The binder covered a mostly helical face of its target, a GAE domain-containing protein from Chloroflexota. A phenylalanine and neighbouring leucines formed a hydrophobic patch there, bordered by asparagines, serines and charged side chains.

Target sequence: MKRKKKLDTDLNRELFDTSKYIRIYELSPIWFKLLSNLENNFLRELLEDVNYIKGIESKPVNVIDNKPLSLEINFKTNSSYNLFKLSMTNEESRKIIEKIFKVTFGDEIKLSIQKP

Starting minibinder, 84 residues: SVLDGMTRAEKKAYLSRELRKHFRIYDKYFAAIGAADPILDAIELNGLPQYEAYYEAEWDKYARKAMRVSKILLPIILLLVRVD

Modelled complex:
């Protein structure tokens, strides 16, 4: 098992394009709609244990129909983070999660997760 | 099997108990990995290669232990997803 993910400094460069905008989703109707439409109770409970959900969008925040390019989910506990990460290695879980995010946010949505 | 004759609620409760039992161990191993990561980062940033071998070995030890426990956990998770 290898740990050397950080040796490529060009890939570690975190650049935020000034054309990208941030929106908070954990209190939004669209996020609650996602959770309500996620029929799998086990997976839904994992996604309910979050501190915040932050979307990065390509348009200004004042654009009503703007869709995020990516979502960043910060879990409340290491347990929910670890269990979600492990669950995503299961093809059935991954398909369920990927489908509901794509239906809700668009086919090109990217998901990232963070420890608390 | 132990699941034969159980209701959906009974299966979920049994599988959740089994999950918690093994996942506690998995979490401890990942906590140890998480403790080693920032130390290894600091070693690299500060040019202290004399400490690298020890913390890389610790990281690898707990990563291997976590992998072994995941083989127990993955079937339980699959069954929990399927119970719903």

All structures here were predicted, and every binding verdict was computed from their interfaces rather than measured.

The binder laid two helices across this face. The first brought L19, F23 and Y26 to the patch of target F42, L83 and L86, with D27 and F30 at its polar edge, while binder D37, L40 and D41 gathered around target R3. The second added L73, L74, I77, L80 and V81 to the patch and paired R82 with target E92. This design was the first parent, the running best on which each variant was built and against which it was judged.

In the first variant, L40F+L80F, two binder leucines became phenylalanines. L40 had rested against target R3, and L80 against target F42. Given these swaps, the model expected greatly diminished binding. It could not place the binder with confidence, so there were no new contacts to read. A rigid ring may have crowded target F42, but either swap could have been responsible.

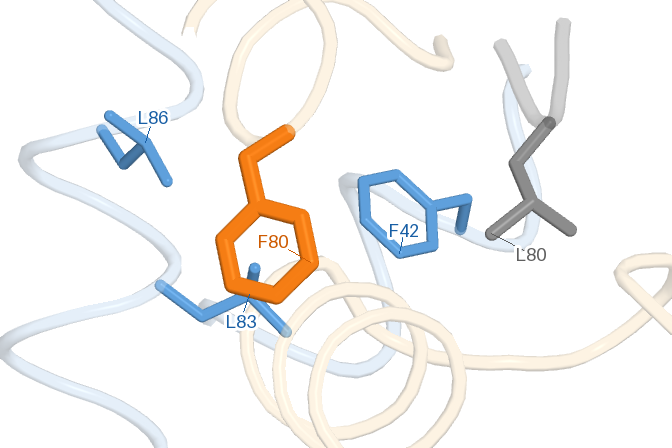
L80F overlaid on the parent's pose near target F42, L83 and L86, with the old side chain gray, the new one orange and target residues blue. Only one of the repeated predictions is pictured each time, with dashes for its possible hydrogen bonds; the text counts only contacts that most of the models share.

L19F+D84I changed both ends of the binder. L19 had touched target F42 and L83, while D84 had lain against target N40 and N41 and hydrogen-bonded to the backbone of N41 and F42. This variant's predicted engagement with the target faded sharply. No reliable pose emerged. Isoleucine cannot make side-chain hydrogen bonds, and extra bulk at position 19 may also have fitted poorly.

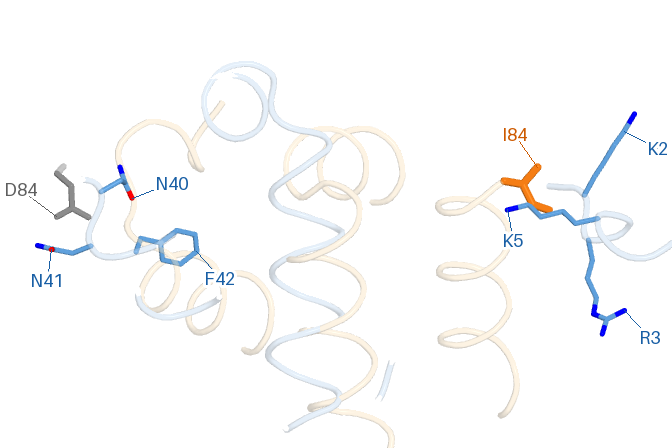
D84I on the parent's pose, with target K2, R3, K5, N40, N41 and F42.

F23N+D84W put tryptophan at that same terminal position and asparagine in place of the ring that had covered target S79, N82 and L83. The computed binding verdict was much worse. The binder's position became uncertain. Losing a large hydrophobic side chain mid-interface seemed a plausible cause, though the bulky new terminus could have contributed.

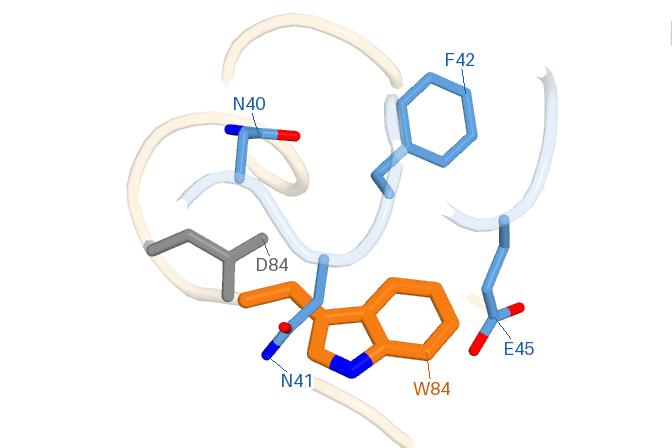
D84W with target N40, N41, F42 and E45.

E44L+L74V replaced a glutamate that had no consistent target partner and shortened a leucine that had touched target L86. The resulting binder was predicted to bind far less avidly than the parent. It had no trustworthy docking geometry. Valine reaches less far than leucine and suits helices less well, while the other swap removed a charge, and the two effects could not be separated.

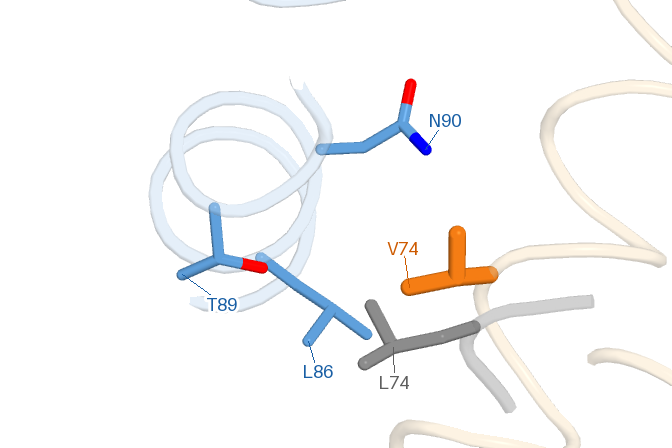
L74V with target L86, T89 and N90.

G34D put an aspartate on the binder's first helix, where glycine had made no lasting contact with the target. With this swap, the model expected greatly improved binding. D34 formed a salt bridge with target K115, a loop residue outside the hydrophobic patch. That charge pair probably explained the gain, perhaps helped by removing a flexible glycine from a helix. The variant became the parent, and G34D was carried forward.

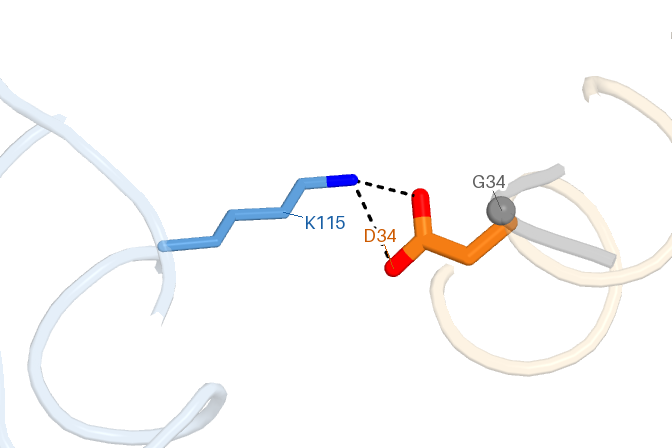
G34D with target K115.

K12E+I77R reversed the charge of a lysine that had only grazed target N41 and replaced an isoleucine nestled among target F42, L86 and S87. Modelled engagement fell steeply. The prediction settled on no clear arrangement. I suspected the cost of burying arginine's charge in the hydrophobic patch, although the accompanying reversal left that unproven.

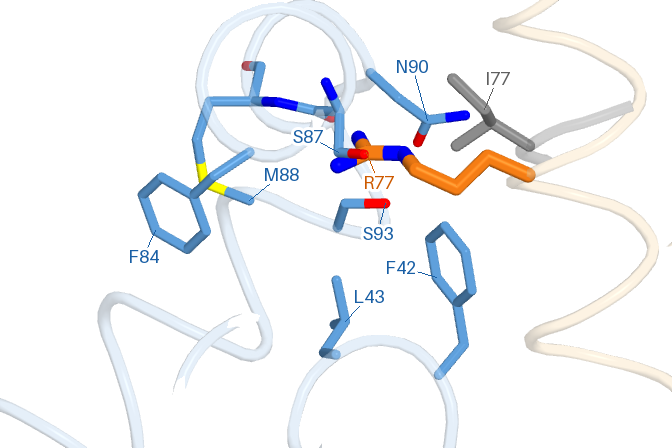
I77R on the parent's pose, with target F42, L43, F84, S87, M88, N90 and S93.

In D41P+L74S, the aspartate had formed a salt bridge with target R3, and the leucine had leaned on target L86. The verdict on predicted binding was far worse. P41 had no stable partner, and S74 only brushed target L86 and N90. A charge pair and a hydrophobic contact were thus given up together, and proline may also have distorted the first helix.

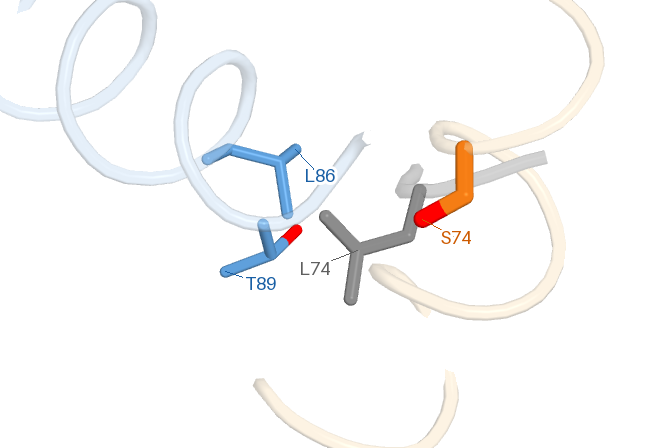
L74S with target L86 and T89.

Y26F+I77A removed the hydroxyl from a tyrosine lying on target L86 and cut back the isoleucine that met target F42, L86 and S87. This binder was expected to hold the target much less avidly than the parent. No dependable complex was obtained. Alanine probably left a hollow over the patch, but a role for the missing hydroxyl could not be excluded.

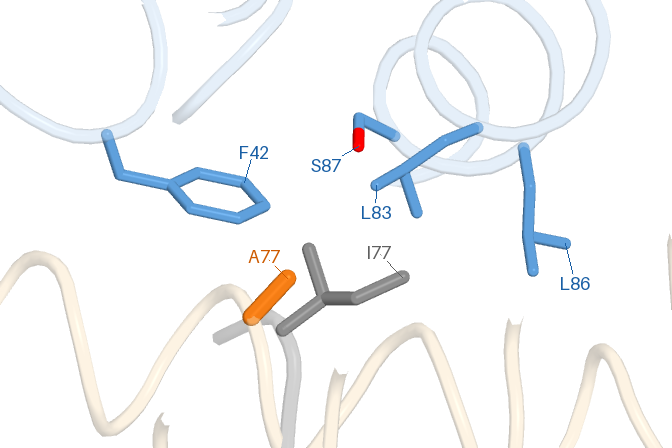
I77A on the parent's pose, with target F42, L83, L86 and S87.

Y26V+L73I altered two binder residues that had both pressed against target L86. Given this pair, the model anticipated much weaker binding. The binding mode was unresolved. Both replacements were hydrophobic, but both branch close to the backbone, which suggested that reach, shape or helix preference mattered here as well as greasiness.

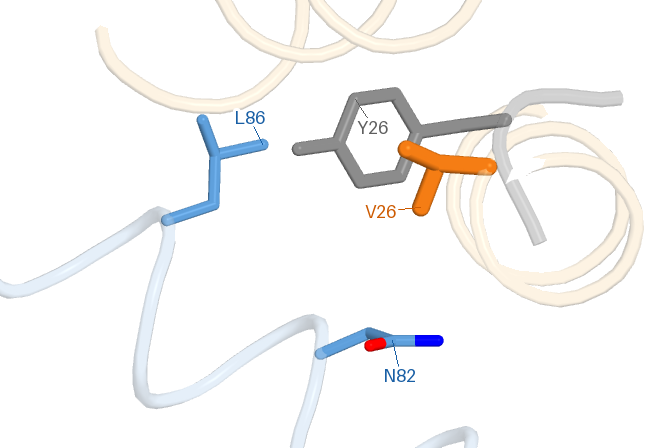
Y26V on the parent's pose, with target N82 and L86.

D37P, on its own, replaced an aspartate that had held target R3 through a salt bridge and a backbone hydrogen bond. The variant's computed engagement dropped heavily. It could not be positioned reliably. Proline has neither a negative charge nor an amide hydrogen, so the cause could have been the lost pairing, a disturbed helix or both.

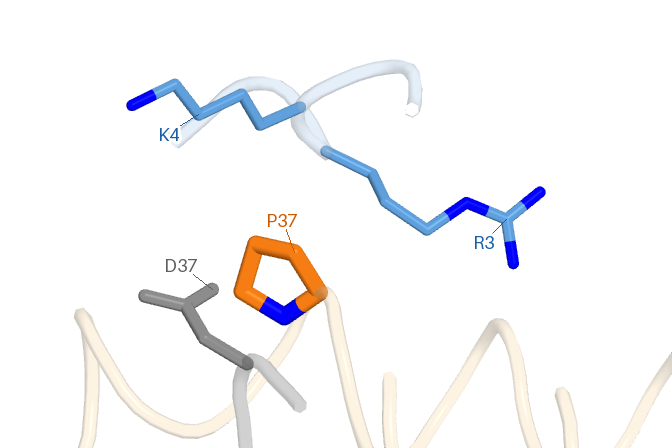
D37P with target R3 and K4.

R82Y exchanged the binder arginine that had been salt-bridged to target E92 for a tyrosine. The modelled verdict was a large loss of binding. Y82 found no steady contact, and a new one between binder F30 and target M1 evidently did not compensate. This single swap suggested that a positive charge opposite target E92 was valuable.

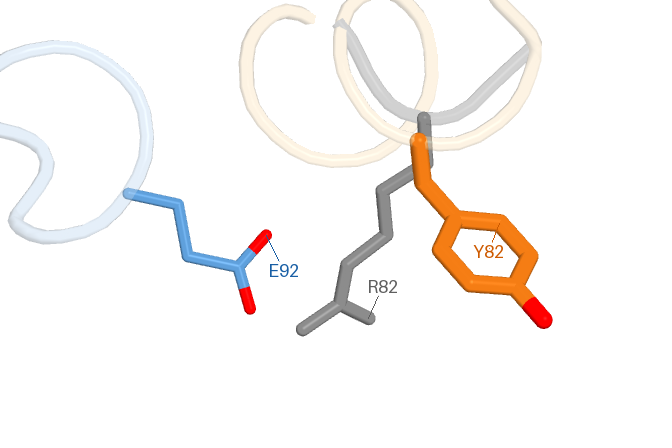
R82Y with target E92.

F23Q+L40F replaced the ring over target S79, N82 and L83, along with the leucine beside target R3. The binder was predicted to bind less avidly than the parent. Q23 hydrogen-bonded to the backbone of target S79 and still touched L83, while F40 lay against target R3. Target N82 gained contact with binder Y26 and lost it with F30. Glutamine seemed a partial substitute for the ring, though the cost could not be assigned to either swap.

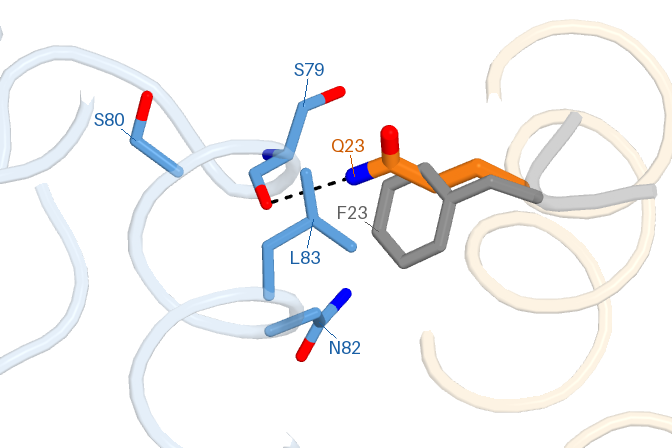
F23Q with target S79, S80, N82 and L83.

D37P+L40Y changed two binder neighbours of target R3, the aspartate that paired with it and the leucine that flanked it. For this combination, the model expected severely diminished binding. No convincing pose was found. D37P alone had already caused a large predicted loss, so the proline could account for this one, and tyrosine offered no evident rescue.

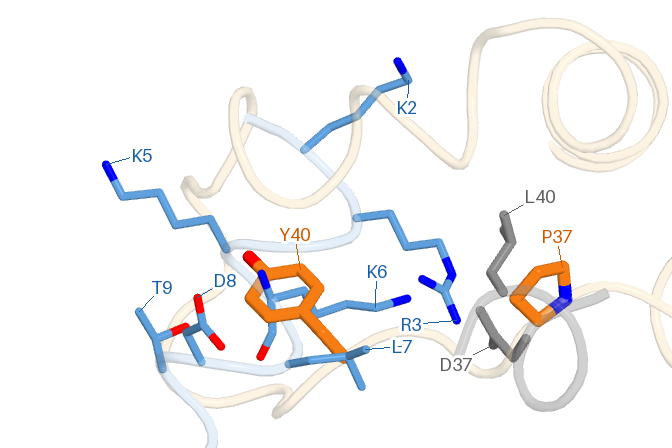
D37P+L40Y on the parent's pose, with target K2, R3, K5, K6, L7, D8 and T9.

In K12L+D27Y, the lysine had scarcely reached target N41, whereas the aspartate had hydrogen-bonded to target S79 and N82. Predicted engagement weakened greatly. The binder's placement was again doubtful. A short carboxylate suits serine and asparagine donors, and tyrosine probably could not reproduce that geometry. Still, binder K12 was never changed alone, so its share remained unknown.

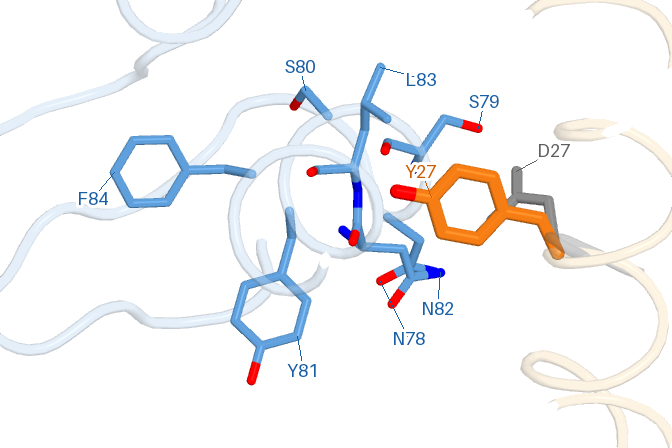
D27Y on the parent's pose, with target N78, S79, S80, Y81, N82, L83 and F84.

Y26K substituted lysine for the tyrosine resting on target L86. The computed verdict on binding was far poorer. There was no credible pose to inspect. A flexible, charged chain would probably cover the leucine less well than a broad ring, a reading also consistent with the earlier variant that had a small valine here.

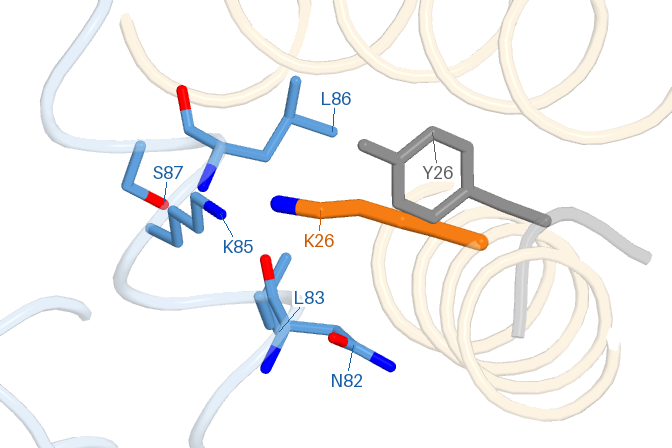
Y26K on the parent's pose, with target N82, L83, K85, L86 and S87.

L78A+D84S shrank two binder side chains. L78 had touched target N90 and E92, and D84 had sat against target N40 and N41, bonding to the backbone of N41 and F42. This binder was expected to bind more avidly than the parent. A78 only skimmed target N90, and S84 hydrogen-bonded to target N41. Binder V81 gained contact with target E92 and lost it with L43, while binder I77 no longer touched target F42. Trimming a leucine beside polar residues may have let the helix settle differently, with serine preserving a polar terminal contact, but neither swap could be credited alone. Both were kept.

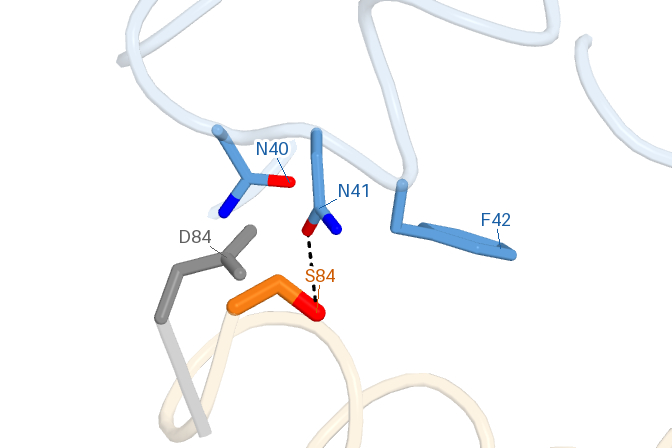
D84S with target N40, N41 and F42.

The best design overall was therefore G34D+L78A+D84S, which had a confidently modelled interface and was predicted to bind far better than the start.

Final sequence: SVLDGMTRAEKKAYLSRELRKHFRIYDKYFAAIDAADPILDAIELNGLPQYEAYYEAEWDKYARKAMRVSKILLPIIALLVRVS

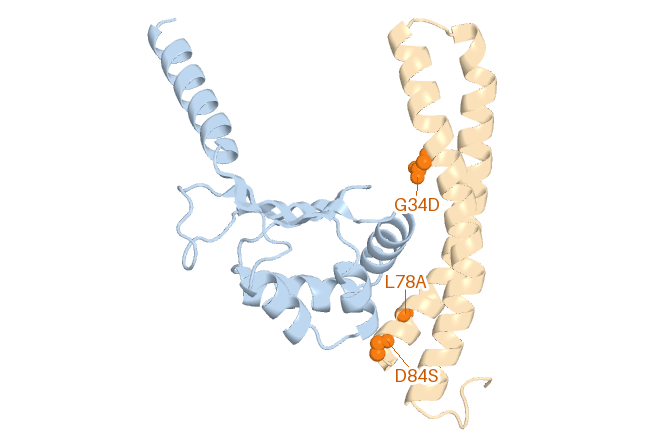
The whole final complex, with the target pale blue, the binder pale orange and the side chains that differ from the start as orange spheres.

Taken together, the predictions favored a closely fitted hydrophobic cover for target F42, L83 and L86, supplied by aromatic binder F23 and Y26 and aliphatic L19, L73, L74, I77, L80 and V81. Of these, only Y26 was tested alone. Around that core they favored complementary polar groups on the binder: an acid at 34 facing target K115, arginine at 82 facing target E92, and aspartate at 27 bonding to target S79 and N82, with binder F30 alongside. A small residue at 78 and a small hydrogen-bonding one at 84 were preferred as a pair.

The predictions went against variants that shrank, enlarged or put polar groups into the binder's core, placed a large hydrophobic residue at 84, or introduced proline at 37 or 41, though much of that evidence came from paired swaps. Contacts with target R3 were absent from the final interface, so an intact first helix may have mattered more than that particular pairing.